Nanobody substitutions at the surface of an SseB N-terminal domain

The nanobody covers a patch of short strands and loops on a bacterial SseB protein N-terminal domain-containing protein, where exposed hydrophobic side chains lie among acidic residues and beside a glycine-rich loop. All structures and binding effects described here come from prediction, not from measurement.

Target sequence: MEKLEQFIEEWNENDSETKKAFIEIMEHLKAMEGIKLDFIARPGVSYSLRPRHPGQEKRPLFAMADVIDDDPEARWLSVCFYEDMITDPDEMGDLIPGGLLGSDGYCFDLDEYDAEGVIYLKDRLTEAYKRASE

Starting nanobody: QVQLQESGGGLVQPGGSLRLSCTASESLGRINVVGWYRQISGKERELVARILLRSDYTDYSDSVKGRFTITRDNTKNTVYLQMNSLKRGDTAVYYCNAIQRRDGGVNNIWGQGTQVTVSS

In silico complex, binder last:
């Protein structure tokens, strides 16, 4: 996780405050017991935070929280799940064919800090974590 | 709304190579998935290759694995299909497709197609 800490240090916050949103999501994931967090850095493309529970037999992760880096001055978040691991009561996400490492991904976007939006995503992450730990 | 422009089709001999280009009207970071599809005369349109632009995960049909390569160039907003070792059976109209989550919905956008003809 030293690469993740370096990425956070080097990320200059802007008016959209998407760094703040990412840190809150990251800290929510870090507080989950028994998970493995992988971080895949792809400068100019994305920075991907990928939680996995050891109990998962076939899936390599239970969520994928990406920072989109095609414009480093306007980074934004895309958080994707397997559809069967979450609910979307406010209908904020959409199913993207092939959008999760070759599987269909149920994805949410956040292009600016929104406290209610971050709480909603944390709730989806908690749902996916519970399904992954069963 | 994103628009797609294909180019690079043409006539080629068996065993030859072509590179198709699909240029998007906006940043590739705003697009979730780009795919190349083809329509062989008398058949339904079929997936050839696709790339998940946010992860660079790629997927190929069995008929083209090892011969075709999908890549991208963010600076040109372009996705490429490198087609090597072309066969007569690869003759088709090739279409670029983009899938984009936007404004609380999913847009599925198609280019106009480019003809590839493999002829001995």

Residues are numbered sequentially along each chain, without an antibody numbering scheme. In the starting model, the binder's CDR2 lies against the target's G98–G102 loop and reaches across to target R42, I68 and W76. CDR3 covers target D94, I96 and D109, while CDR1 meets target D70 and I96. Every substitution is in the binder, and each variant is made from, and compared with, the best design so far.

1. The R30->S/Y57->W variant is predicted to be a far worse binder than the starting design. Binder R30 in CDR1 only grazes target D70 and W76, while Y57 in CDR2 rests against target L101 and G102. Serine removes a positive charge near an aspartate, and tryptophan asks the loop to accommodate a larger ring. The variant has no reliable placement on the target, and either change could be responsible.

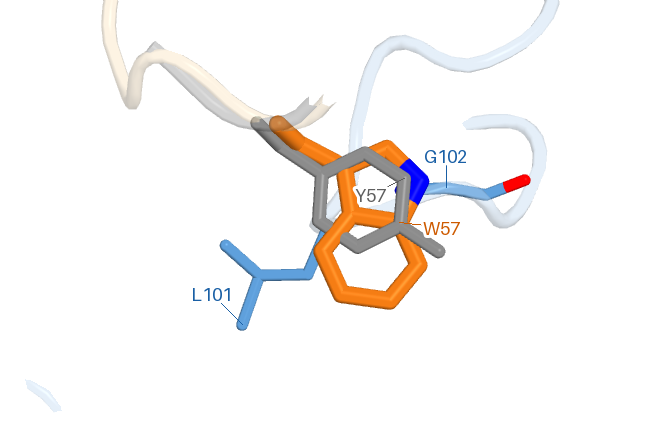
Y57->W beside target L101 and G102, with the old side chain in gray, the new one in orange and target residues in blue. Each close-up shows one of several predicted models, with close polar atoms joined by dashes; the discussion ignores those that don't recur across predictions.

2. With V106->T, the binder is expected to hold the target far less tightly. This CDR3 valine sits against target D94. Threonine has almost the same shape, with a hydroxyl in place of one methyl, yet the model no longer settles on a binding mode. I would infer that the position needs a nonpolar surface, although that contact hardly explains so large an effect.

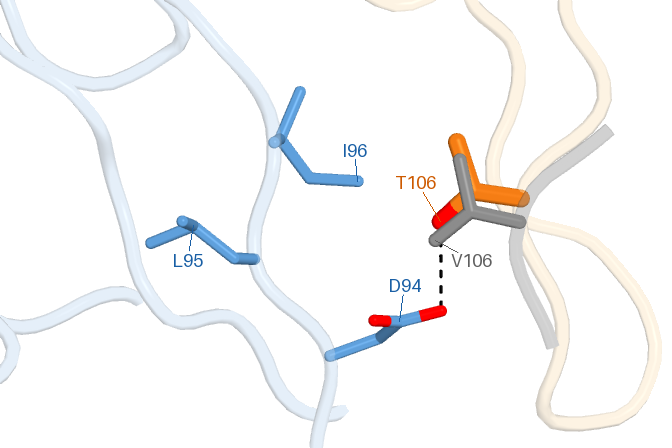
V106->T near target D94, L95 and I96.

3. For R30->Y/S55->Y, computed affinity declines steeply. Binder R30 again gives up its charge near target D70, and S55 in CDR2, which makes a backbone hydrogen bond with target R42, acquires a bulky ring. A tyrosine could crowd that close approach, but with two changes and no dependable pose, the cause stays open.

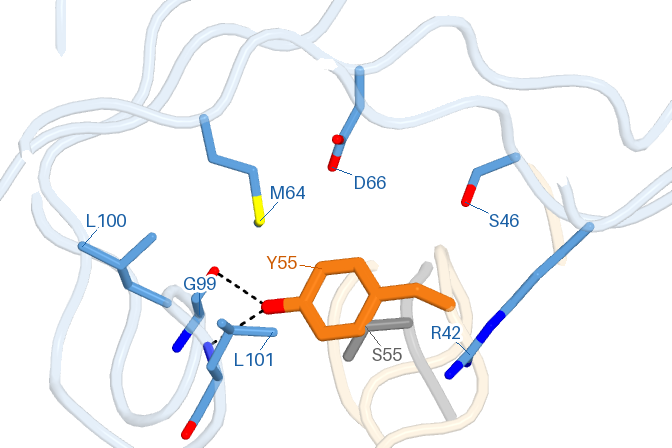
S55->Y among target R42, S46, M64, D66, G99, L100 and L101.

4. Upon R54->F/R101->L, the complex is predicted to form about as readily as before. In CDR2, F54 keeps the arginine's packing against target I68 and W76 and its backbone hydrogen bond with S46, but loses the bonds to target R42 and S78 and the salt bridge to D109. In CDR3, R101 had salt bridges to target D94 and D109 and hydrogen bonds to the backbone of M92 and C107; leucine instead lies against target C107 and F108. Binder I99 also replaces N32 against target I96, and framework N74 loses its bond to target G44. Nonpolar packing apparently can offset much of this polar network. The starting design is retained.

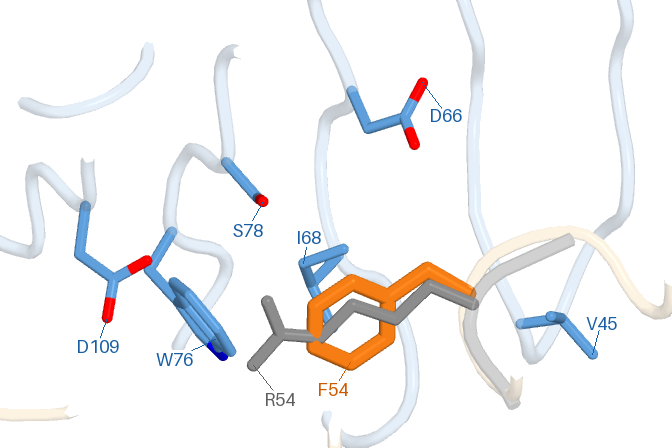
R54->F with target V45, D66, I68, W76, S78 and D109.

5. The S27->L/Y57->R variant comes out as a much weaker binder in the prediction. Leucine cannot make the hydrogen bond that S27 in CDR1 offers target D70, and arginine replaces the flat ring against target L101 and G102 with a flexible, charged chain. Both losses are plausible causes, and no trustworthy pose emerges to distinguish them.

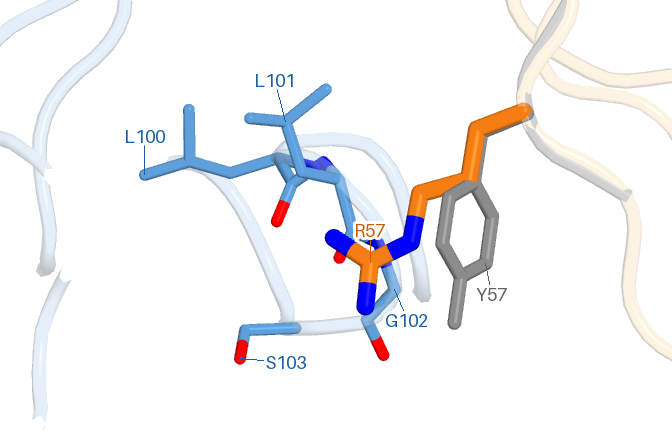
Y57->R, with the variant laid onto the earlier design's pose, beside target L100, L101, G102 and S103.

6. With Y57->N, the binder is expected to bind less avidly. Where the tyrosine lies firmly against target L101 and G102, the shorter, polar asparagine only skims them. As this is the sole substitution, it suggests that the ring's broad contact with the loop is useful in itself.

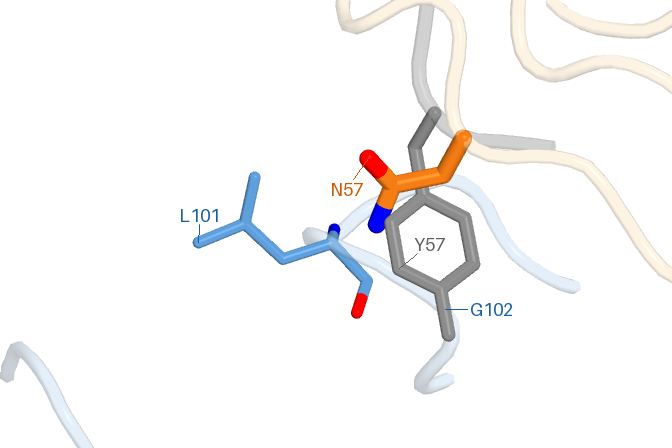
Y57->N beside target L101 and G102.

7. Predicted affinity falls sharply for G29->Y/V106->A. Binder G29 in CDR1 lies just within reach of target I68, D70 and W76, so a tyrosine may be too large there or may disturb the loop's backbone. Alanine meanwhile trims away the methyl groups that V106 presents near target D94. The model finds no convincing complex, and the two effects cannot be separated.

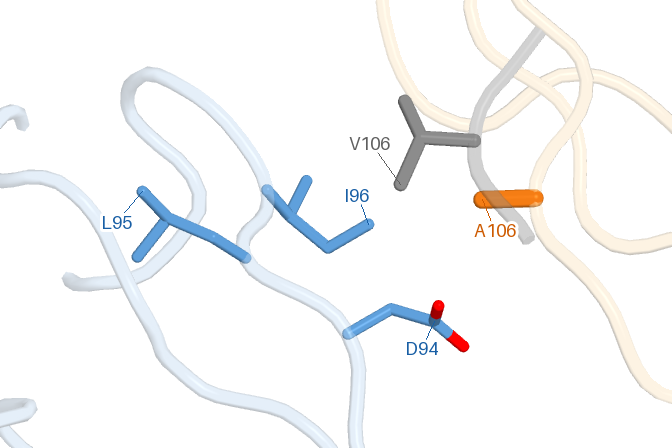
V106->A near target D94, L95 and I96.

8. Upon L52->D/D103->P, the modelled complex forms more readily. In CDR2, L52 lies against target G98, G99 and L101; aspartate stays against G99 and adds a hydrogen bond to the backbone of target L101. A glycine-rich loop leaves its backbone accessible, which suits a short hydrogen-bond acceptor. Position 103 in CDR3 has no persistent target contact before or after, though proline could stiffen the loop and removes a negative charge near an acidic surface. Binder V33 now meets target G98, and R101 packs against target C107 and F108. Neither substitution can take the credit alone, and both are carried forward.

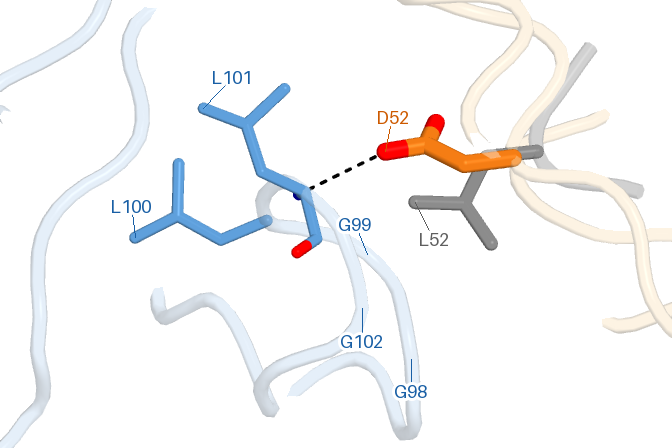
L52->D at the target loop formed by G98, G99, L100, L101 and G102.

9. The Y57->P variant is predicted to bind far more weakly than the best design so far. Proline still touches target L101 but loses G102, and it also constrains the CDR2 backbone. Together with the asparagine result, this suggests that the position needs the reach and flat face of tyrosine.

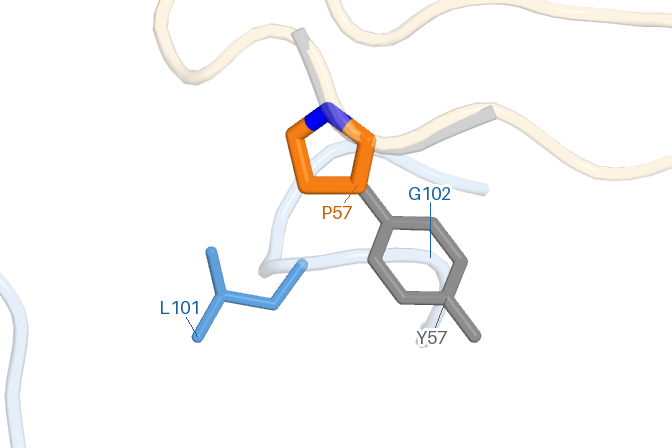
Y57->P beside target L101 and G102.

10. With R101->M, the binder is expected to grip the target more tightly. Methionine gives up the salt bridges to target D94 and D109 and the hydrogen bonds to the backbone of M92 and C107. It keeps the packing against target I96, C107, F108 and D109, and adds W76. Despite its acidic rim, this site seems to prefer a flexible, uncharged chain, perhaps because partly burying arginine costs more than its salt bridges return. Elsewhere, binder R30 settles against target D70, and binder R50 meets target G98 and pairs with D104. Binder S27, N32 and D52 lose contacts with target D70, I96 and G99, respectively. M101 joins the best design so far.

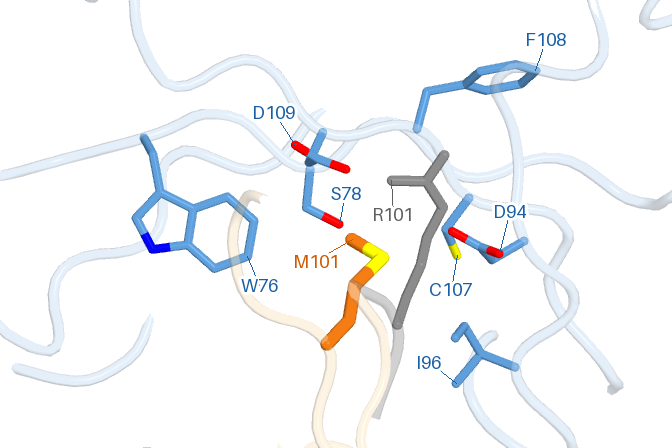
R101->M among target W76, S78, D94, I96, C107, F108 and D109.

11. For G104->K, computed affinity declines. A lysine in CDR3 might seem a natural partner for target D109, but it only brushes that residue, as the glycine does, and forms no salt bridge. Binder R102 also loses its packing against target W76. Glycine probably allows a loop shape that positions its neighbours well.

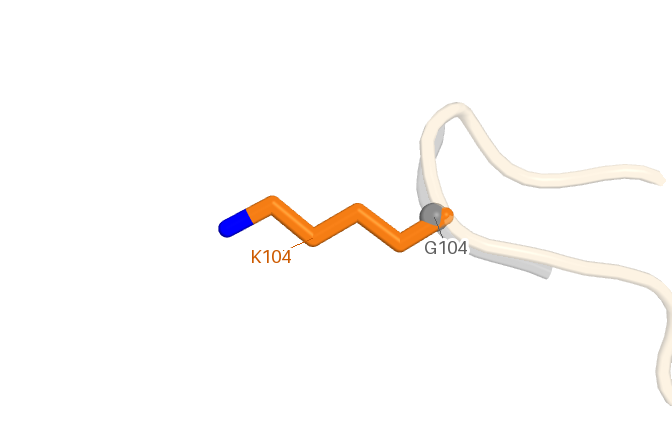
G104->K, with no target residue close enough to be drawn.

12. Upon D52->L/M101->R, the complex is predicted to form far less readily. These reversions remove the hydrogen bond from binder D52 to the backbone of target L101 and return a charge to the site lined by target W76, I96 and F108. No credible pose remains. The direction agrees with variants 8 and 10, but the contacts do not explain the severity, since the starting design has a defined pose with both of these residues and differs only at position 103.

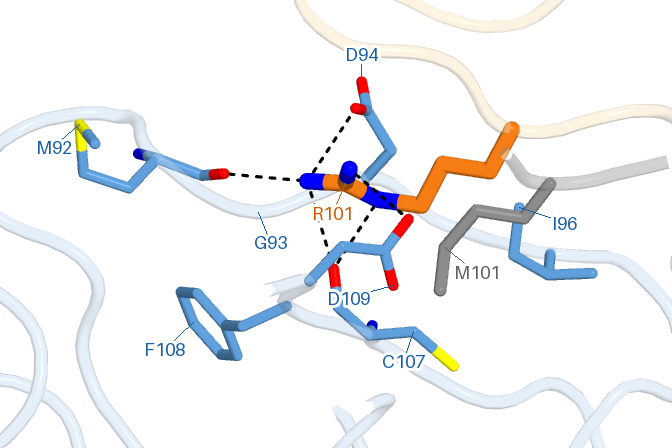
M101->R with target M92, G93, D94, I96, C107, F108 and D109.

13. The R54->S/S55->G variant is a far poorer binder by prediction. Beforehand, binder R54 makes a backbone hydrogen bond with target R42 and lies against I68, while S55 lightly touches target R42 and L101. With both side chains cut back, the nanobody adopts a different pose: S54 sits against target R42 and hydrogen-bonds to the target's own R50, and G55 skims target I40 and R50. Since phenylalanine at 54 is tolerated in variant 4, lost bulk may matter more than lost charge, though the added flexibility of glycine could also contribute.

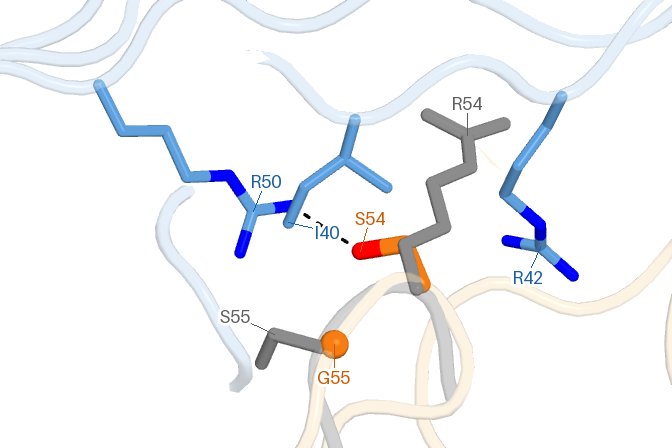
R54->S/S55->G, with the old binder laid onto the new pose, near target I40, R42 and R50.

14. With G29->N/M101->Q, the binder is expected to bind more avidly. Binder G29 only grazes target D70, whereas asparagine reaches target V45. Glutamine at 101 keeps methionine's packing against target W76 and I96, gives up C107, F108 and D109, and adds a hydrogen bond to target S78. It is similar in length and still neutral, so its amide may satisfy a polar group that methionine leaves unused. The gain belongs to the pair, and both are kept.

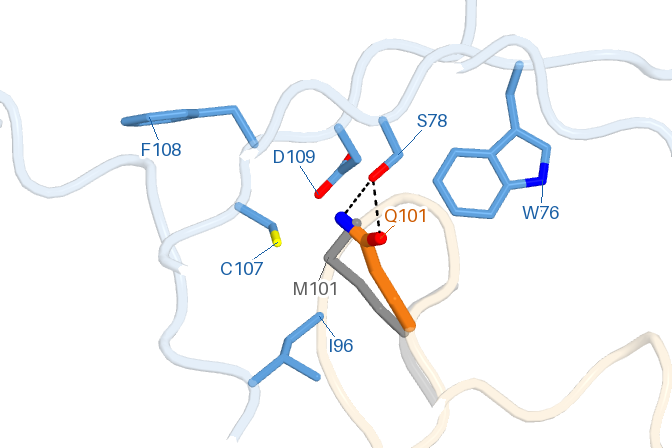
M101->Q among target W76, S78, I96, C107, F108 and D109.

15. Predicted affinity drops for V106->Y. Tyrosine lies against target D94 and I96 just as valine does, so its larger ring finds no new partner. Over in CDR2, binder D52 loses a hydrogen bond to the backbone of target G102. The extra bulk may shift the whole nanobody slightly, and valine stays.

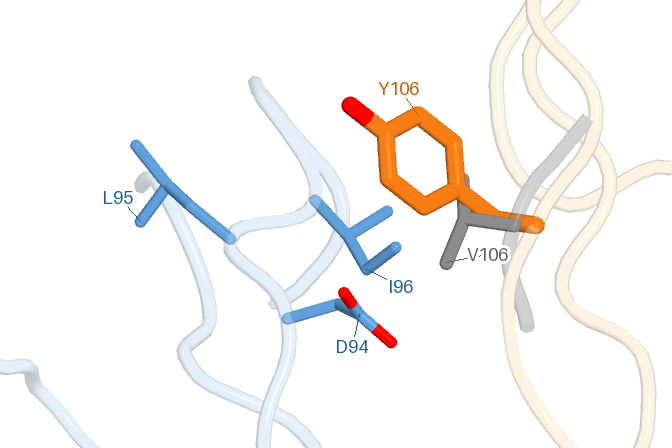
V106->Y near target D94, L95 and I96.

The best design overall is variant 14, which carries G29->N/L52->D/R101->Q/D103->P relative to the start. It is predicted to bind far better than the starting nanobody, with a confidently modelled interface.

Final nanobody: QVQLQESGGGLVQPGGSLRLSCTASESLNRINVVGWYRQISGKERELVARIDLRSDYTDYSDSVKGRFTITRDNTKNTVYLQMNSLKRGDTAVYYCNAIQQRPGGVNNIWGQGTQVTVSS

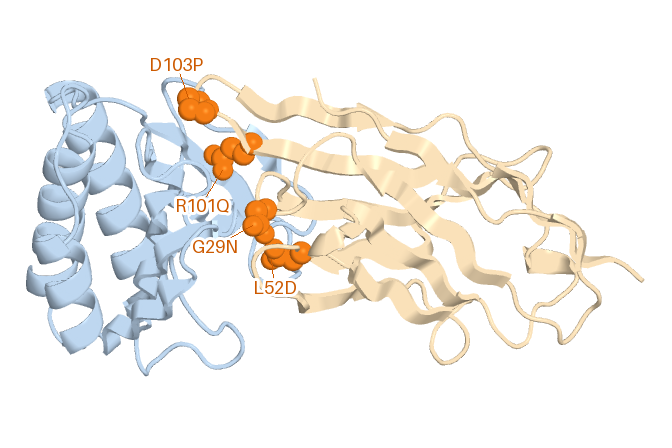
The whole final complex, with the target in pale blue, the binder in pale orange and the side chains that differ from the start as orange spheres.

Against this target, the predictions favor a long, uncharged side chain at binder position 101, covering target W76 and I96: methionine improves on arginine, and glutamine, tested alongside N29, also reaches target S78. At the glycine-rich loop, they favor binder D52, introduced together with P103, bonding to the backbone of target L101 and G102, with Y57 laid against L101. Position 54 appears to need a large side chain against target I68, position 106 a compact, branched, nonpolar one beside target D94 and I96, and position 104 the freedom of glycine. In the final model, positive charge is useful at the edges, where binder R30 and R102 pair with target D70 and binder R50 with target D104.

The predictions argue against replacing Y57, making V106 polar or changing its size, shrinking positions 54 and 55 together, and placing a positive charge at 101 or 104 merely because an aspartate is nearby.